# Shaping a nanobody against pyruvate carboxylase subunit B

The target was pyruvate carboxylase subunit B from Euryarchaeota: MPERILRAPIPGIVQSIVVKEGQNVKFGETVVFINVMKMENPVAANANGKIKKVLVKEWDEIHYGDPLFIIEEK

The starting nanobody, numbered sequentially along its chain, was: QVQLVESGGGLVQPGGSLRLSCAASGSTSGVIIYGWYRQAPGEQRESVASMLNDGITVYADSVKGRFTISRDNAKNTVALQMNSLKPEDTAVYYCHAFERVGRRRSHYWGQGTQVTVSS

Predicted starting complex, target first:
Amino acid sequence: MPERILRAPIPGIVQSIVVKEGQNVKFGETVVFINVMKMENPVAANANGKIKKVLVKEWDEIHYGDPLFIIEEK
Amino acid sequence: QVQLVESGGGLVQPGGSLRLSCAASGSTSGVIIYGWYRQAPGEQRESVASMLNDGITVYADSVKGRFTISRDNAKNTVALQMNSLKPEDTAVYYCHAFERVGRRRSHYWGQGTQVTVSS
């Protein structure tokens, strides 16, 4: 049962988190928006599966590679 | 604020085993993930294994079934048991900590320990 870490592909401020722990997601589905210089940037799920952990909150400062979610791959 | 010191690297034959250990010290209460990365010469550093505070583990596909990450909270150490080693596992292995304090996130790295798998 492979858990995967979804990591931030860009730095910025967490603007909105659009999934919850336990929610099923598909590869490519937007899970969070990160604001970079007033531009909203979607970040997509890296696996088909279920959101096992949400590791961020709104207003968090994010750098490249920071863990955002744990996805239990199905 | 987090210091990480690795040990346990060395030279081993294919099929052998090694156990890496990482001692964490300093202000560690904000660390939410401990892990191991590795980097071979000329290659990018890659995640090998990670462990969250609640015990969730994540492994690279290339090491699943062979490597096991574990943690001893009393000694504030993180270990990587590496079994069935292959020449492809040759790399410098780094202990890693990911800290979240308020809105800040920090990554901490050890100095690295060399693992060489060679006949």

Computation, not experiment, underlay every structure and every effect on binding reported here.

## The three CDR loops

Round 1 made the change R105I in the nanobody's CDR3. In our computational screen, it was predicted to weaken binding. R105 had formed a salt bridge with target D60, hydrogen-bonded to the backbone of target L55 and rested against target D60 and D66. The variant could not be placed reliably, but isoleucine's side chain offers neither charge nor a hydrogen-bond donor, which probably suited this acidic surface poorly. The starting design remained the running best.

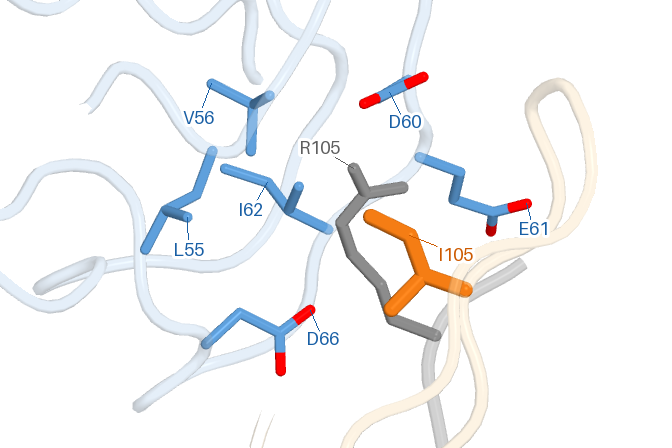
R105I is shown near target L55, D60 and D66, with the old side chain gray, the new one orange and target residues blue. Dashes in these pictures mark polar contacts in a single prediction; a bond that most other predictions lack is treated as absent in the text.

Round 2 tried F98V+R100H, both in CDR3. Per the model, the pair probably lowered affinity sharply. F98 had lain against target D66 and P67, while R100 had reached the backbone of target L55 with a hydrogen bond. No dependable bound structure emerged. The shorter replacements may have fallen short of those partners, and neither was kept.

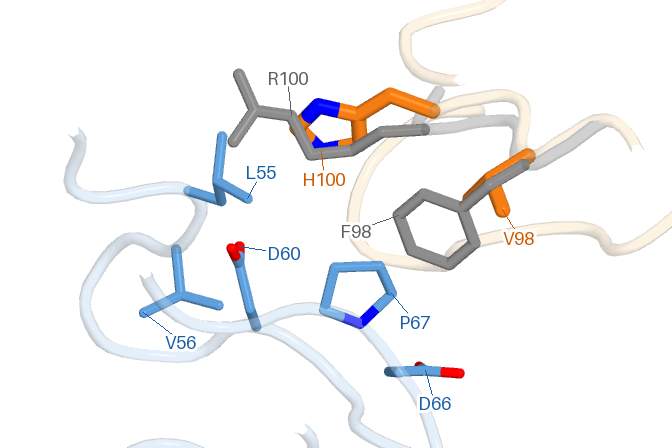
F98V+R100H is overlaid on the earlier design's pose, beside target L55, D66 and P67.

Round 3 combined L52G+V58L+F98M. In this variant, predicted recognition of the target was far poorer. In CDR2, L52 had touched target I70, and V58 had lain along the target strand at E3, R4 and I5; in CDR3, F98 had covered target D66 and P67. Glycine would remove a hydrophobic contact and loosen the backbone, but with three changes and an uncertain structure, the cause stayed open. The variant was dropped.

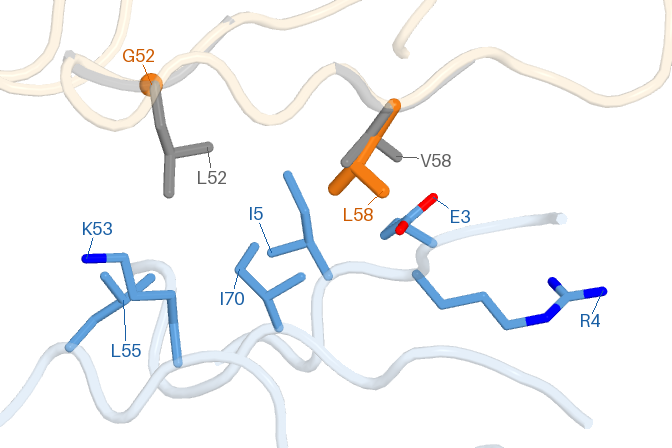
L52G and V58L are overlaid on the earlier design's pose, near target E3, R4, I5 and I70.

Round 4 introduced I33P+R103W, which our screen predicted to weaken binding greatly. I33, in CDR1, had leaned on target P67, and the backbone of R103, in CDR3, had hydrogen-bonded to that of target E61. The new contacts could not be established. Proline might have distorted CDR1, or bulky tryptophan might have disturbed the backbone pairing. Both changes were discarded.

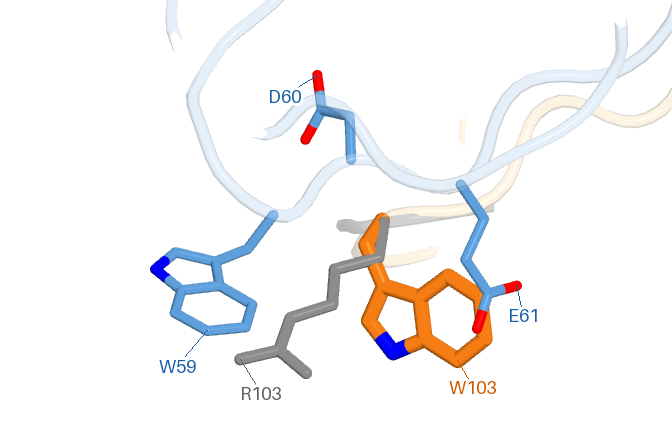
R103W is overlaid on the earlier design's pose, next to target W59, D60 and E61.

Round 5 tested D54W+R103Y. Per the model, affinity probably fell steeply. D54, in CDR2, had made a salt bridge with target K53, which neutral tryptophan could not reproduce. Tyrosine meanwhile replaced the residue paired with target E61. The variant had no well-defined position on the target, and either change could have been responsible. The starting design stood.

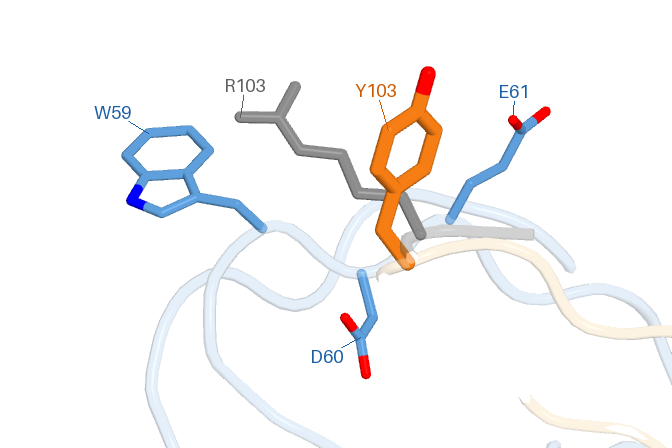
R103Y is shown with target W59, D60 and E61.

## CDR3 and the target surface from K57 to P67

Round 6 made the single change F98I. In this variant, predicted recognition of the target was better. Isoleucine kept phenylalanine's contact with target P67 but no longer touched target D66. Elsewhere, binder R100 traded its hydrogen bond to the target L55 backbone for a salt bridge with target D60. Binder L52 gained contact with target K53, and binder R105 stopped packing against target D60 while keeping their salt bridge. The smaller side chain may have let the loop settle more favorably. F98I entered the running best.

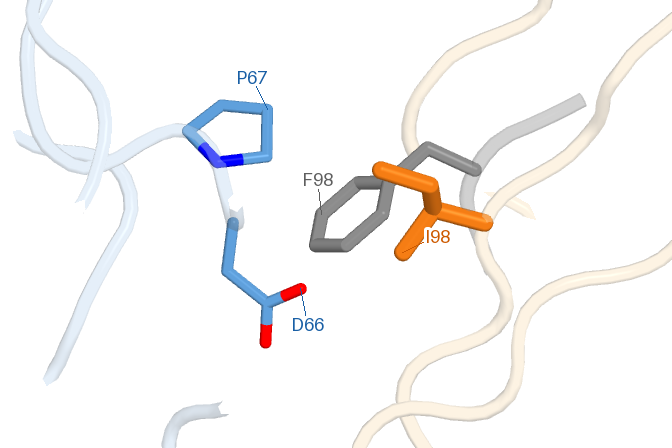
F98I is shown beside target D66 and P67.

Round 7 tried R100K+G102S+R105H. In our screen, the set was predicted to weaken binding. K100 preserved the salt bridge with target D60 but left target K57, and S102 made no lasting contact where glycine had grazed target D60. H105 hydrogen-bonded to target D66 and touched P67, but lacked arginine's bonds to target D60 and the L55 backbone. Losing that second salt bridge plausibly outweighed the gains, and the set was rejected.

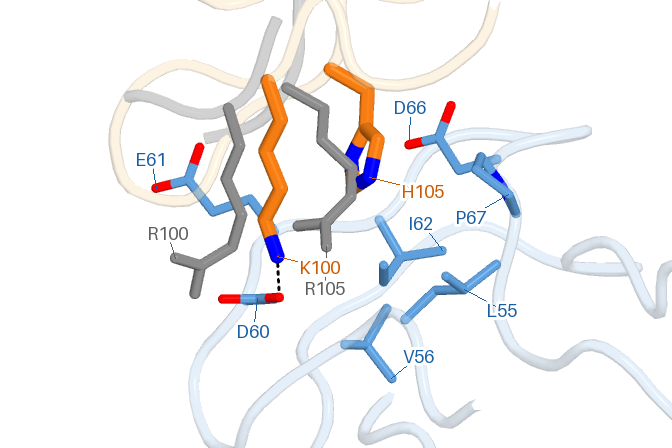
R100K and R105H are shown near target L55, D60, D66 and P67.

Round 8 paired I33V+R103K. Per the model, this probably lowered affinity by a wide margin. I33 had met target P67, and R103 had rested on target W59 while pairing with the E61 backbone. Both changes preserved chemical character, which suggested that reach or shape mattered at one site or both, although no trustworthy structure was available to show it. The running best was unchanged.

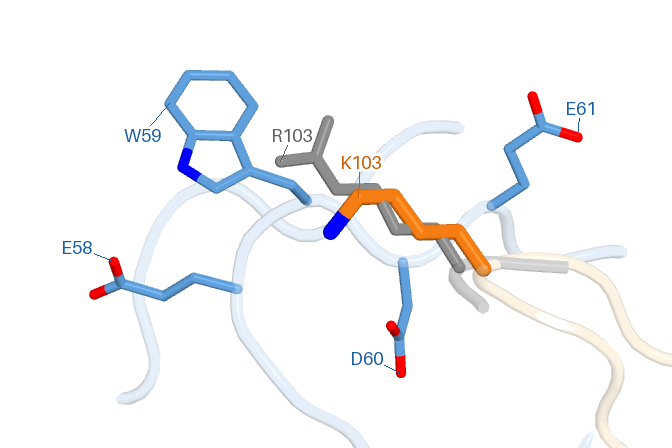
R103K is shown alongside target E58, W59, D60 and E61.

Round 9 brought R100E+G102A+R103F. In this variant, modelled recognition of the target was much poorer. R100 had bridged to target D60, despite lying near the positive target K57. Glutamate would put a negative charge beside that aspartate, while the other changes altered the glycine skimming target D60 and the arginine over target W59. Repulsion was a reasonable guess, since the bound arrangement was unresolved. None of the changes was retained.

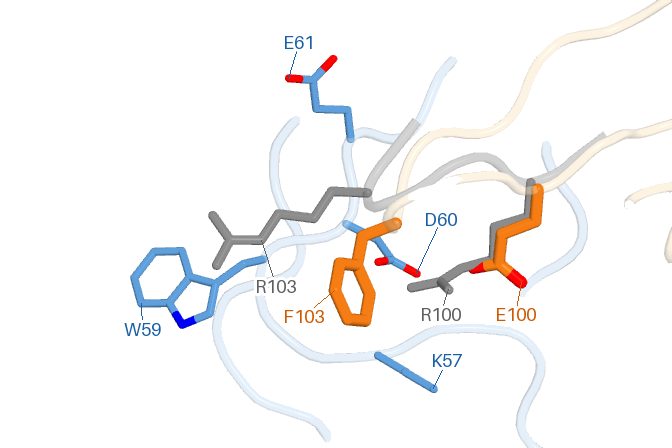
R100E and R103F are overlaid on the earlier design's pose, near target K57, W59, D60 and E61.

## Target R7 and the acidic patch around D60

Round 10 combined I33M+S50E. In our computational screen, the pair was predicted to strengthen binding. S50, in CDR2, had only brushed target R7, whereas the longer, negative glutamate formed a salt bridge with it and lay against target I5. M33 maintained the contact with target P67, and binder R105 lost its packing against target D66. The new charge pair was an attractive explanation, though this round did not separate the changes. Both joined the running best.

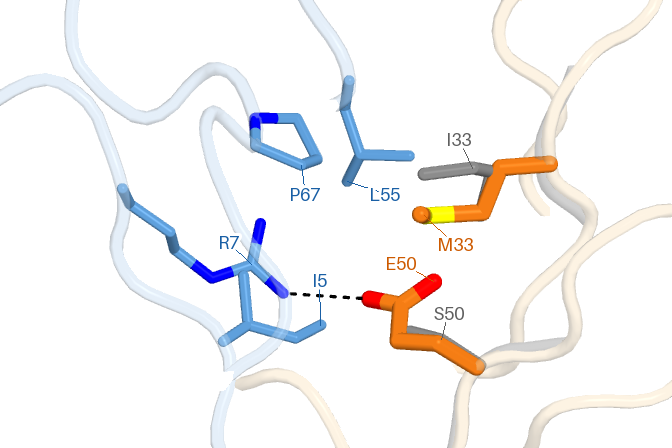
I33M+S50E is shown with target I5, R7, L55 and P67.

Round 11 tested I98Y+R104G+R105K. Per the model, the combination probably boosted affinity. Y98 covered target D66 as well as P67. However, G104 gave up arginine's salt bridge with target E61, and K105 kept the bridge to target D60 but lost the hydrogen bond to the L55 backbone. Broader packing or a more flexible loop may have compensated, but the contacts alone did not explain the gain. This variant became the running best.

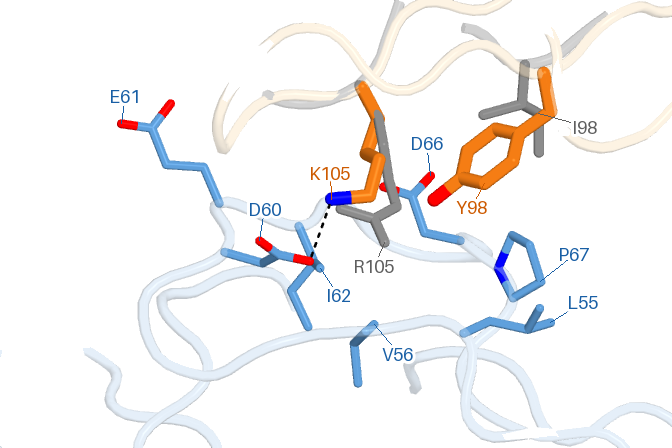
I98Y and R105K are shown near target L55, D60, D66 and P67.

Round 12 made E50Y+V58G in CDR2. In this variant, predicted recognition was far poorer. E50 had paired with target R7, and V58 had nestled among target E3, R4, I5 and I70. No reliable complex was obtained, but removing both a complementary charge and a well-packed side chain probably undermined this side of the interface. The pair was set aside.

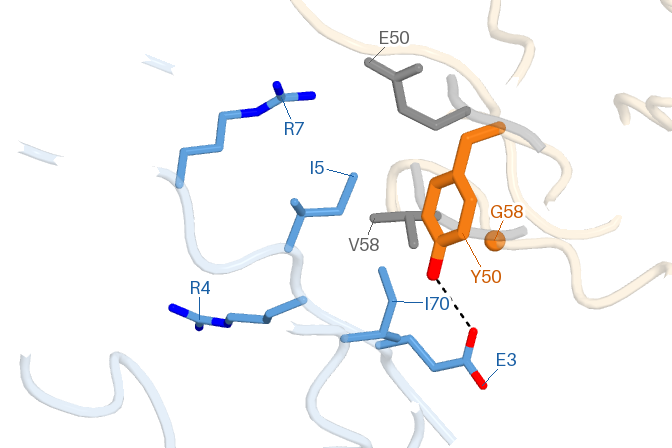
E50Y+V58G is shown with target E3, R4, I5, R7 and I70.

Round 13 tried V58I+R103G+K105R, which our screen predicted to weaken binding severely. I58 retained target E3 and I5 but lost R4 and I70. G103 only grazed target E61, giving up the backbone hydrogen bond, packing against target W59 and D60, and a salt bridge with D60. R105 still bridged to target D60, but binder R100 left that residue for the target L55 backbone. Losses in either loop could have accounted for the result, and the running best stayed.

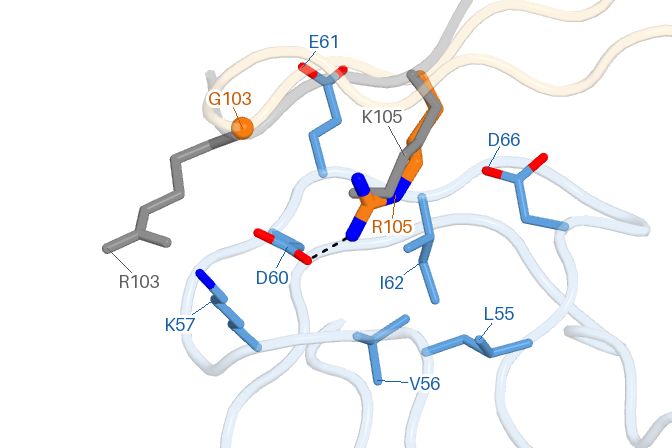
R103G and K105R are shown near target L55, K57, D60 and E61.

Round 14 tested E50T alone. Per the model, it probably lowered affinity greatly. Threonine touched target I5 but made no salt bridge with target R7. New packing of binder M33 on target L55 and binder K105 on target D60 did not make up the difference. This single change isolated the value of glutamate, most likely its charge and reach toward the arginine, and E50 was kept.

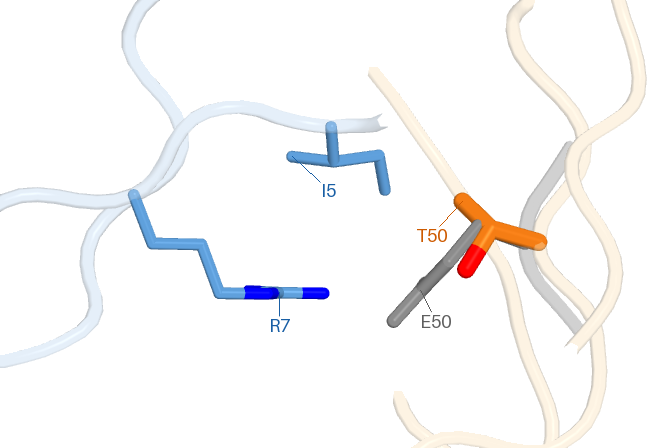
E50T is shown beside target I5 and R7.

## CDR3 around target D66

Round 15 made the change Y98F. In this variant, predicted recognition of the target was poorer. Both rings lay against target D66 and P67, so the contacts did not explain the difference. Tyrosine's hydroxyl may simply have suited the polar surroundings better. Y98 remained in the running best.

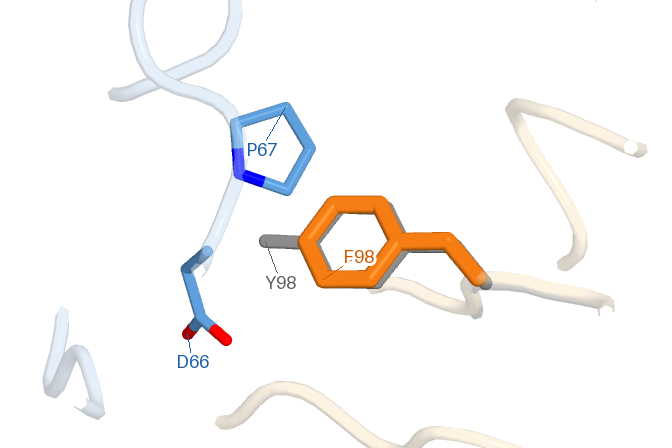
Y98F is shown against target D66 and P67.

Round 16 introduced V101R+K105R+H107Q. In our screen, the set was predicted to strengthen binding. Where K105 had bridged to target D60, R105 formed a salt bridge with target D66 and a hydrogen bond with target H63, packing against both. Q107 lost histidine's hydrogen bond to target D66, but binder Y98 gained one. Binder R100 left the like-charged target K57, settled against D60 and hydrogen-bonded to the E61 backbone. Position 101 made no persistent contact before or after.

The loop seemed to have shared its positive charges more effectively between the two target aspartates. No single change could take the credit, and K105R had made different contacts in round 13. All three were carried forward.

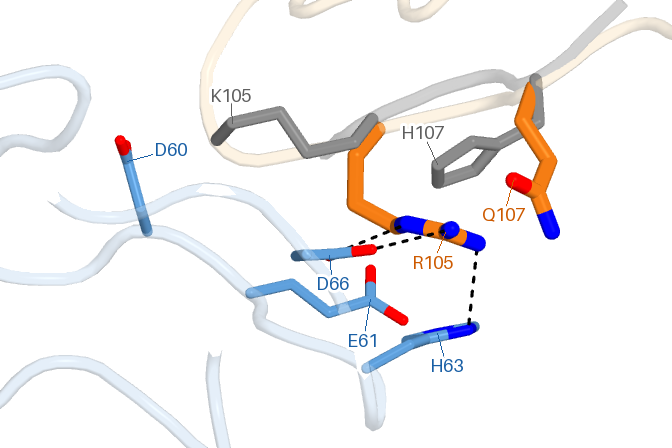
K105R and H107Q are shown with target D60, E61, H63 and D66.

Round 17 combined M33V+Y98I+R100S. Per the model, affinity probably dropped markedly. M33 had touched target P67, Y98 had engaged target D66 and P67, and R100 had held target D60 and the E61 backbone. The variant's placement was uncertain, but isoleucine could not supply tyrosine's hydrogen bond, nor serine arginine's salt bridge. Isoleucine had helped in round 6, though against phenylalanine and in a different loop sequence. The variant was not kept.

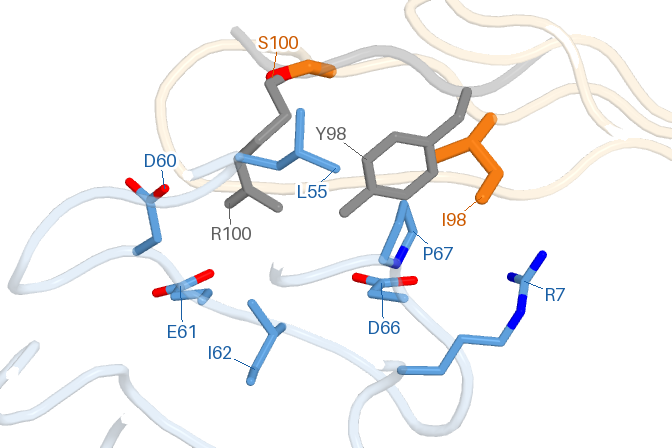
Y98I and R100S are shown near target D60, E61, D66 and P67.

## The interface as a whole

The overall best was the round 16 design, predicted to bind far better than the start. It carried I33M+S50E+F98Y+V101R+R104G+H107Q, giving the sequence: QVQLVESGGGLVQPGGSLRLSCAASGSTSGVIMYGWYRQAPGEQRESVAEMLNDGITVYADSVKGRFTISRDNAKNTVALQMNSLKPEDTAVYYCHAYERRGRGRSQYWGQGTQVTVSS

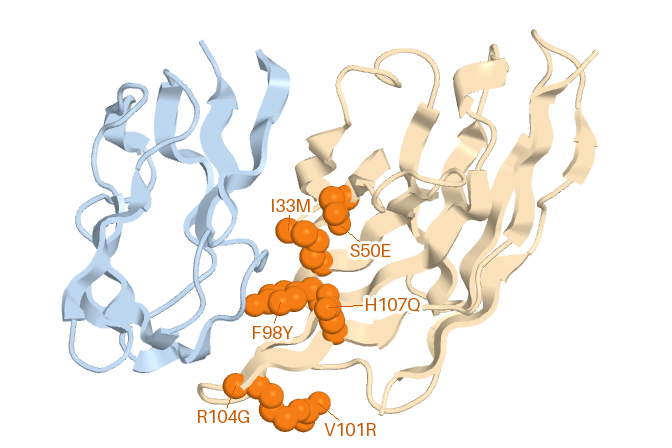
The whole final complex is shown with the target pale blue, the binder pale orange and side chains that differ from the start as orange spheres.

The predictions favored a binder that matched two oppositely charged regions of the target. On the basic side, they favored acidic CDR2 residues, with E50 facing target R7 and D54 facing target K53, although only E50 was tested alone. Framework Y37, never varied, also hydrogen-bonded to target R7. Nearby, the binder's aliphatic L52, I56 and V58 covered the target strands around I5, K53 and I70.

On the acidic side, they favored long, positive CDR3 side chains: R100 at target D60, R103 over target W59 with its backbone paired to E61, and arginine or lysine at 105 within reach of target D66 or D60. Target P67 was covered by binder M33 and Y98. At position 98, tyrosine and isoleucine each outperformed phenylalanine, and tyrosine could also hydrogen-bond to target D66.

The predictions disfavored removing the charge at binder position 50 or 105. Every variant that replaced R100, R103 or V58 also fared worse, even with a conservative substitute, although each carried other changes too. By contrast, the contacts of binder R104 and H107 were given up in designs that improved, so not every polar contact needed preserving.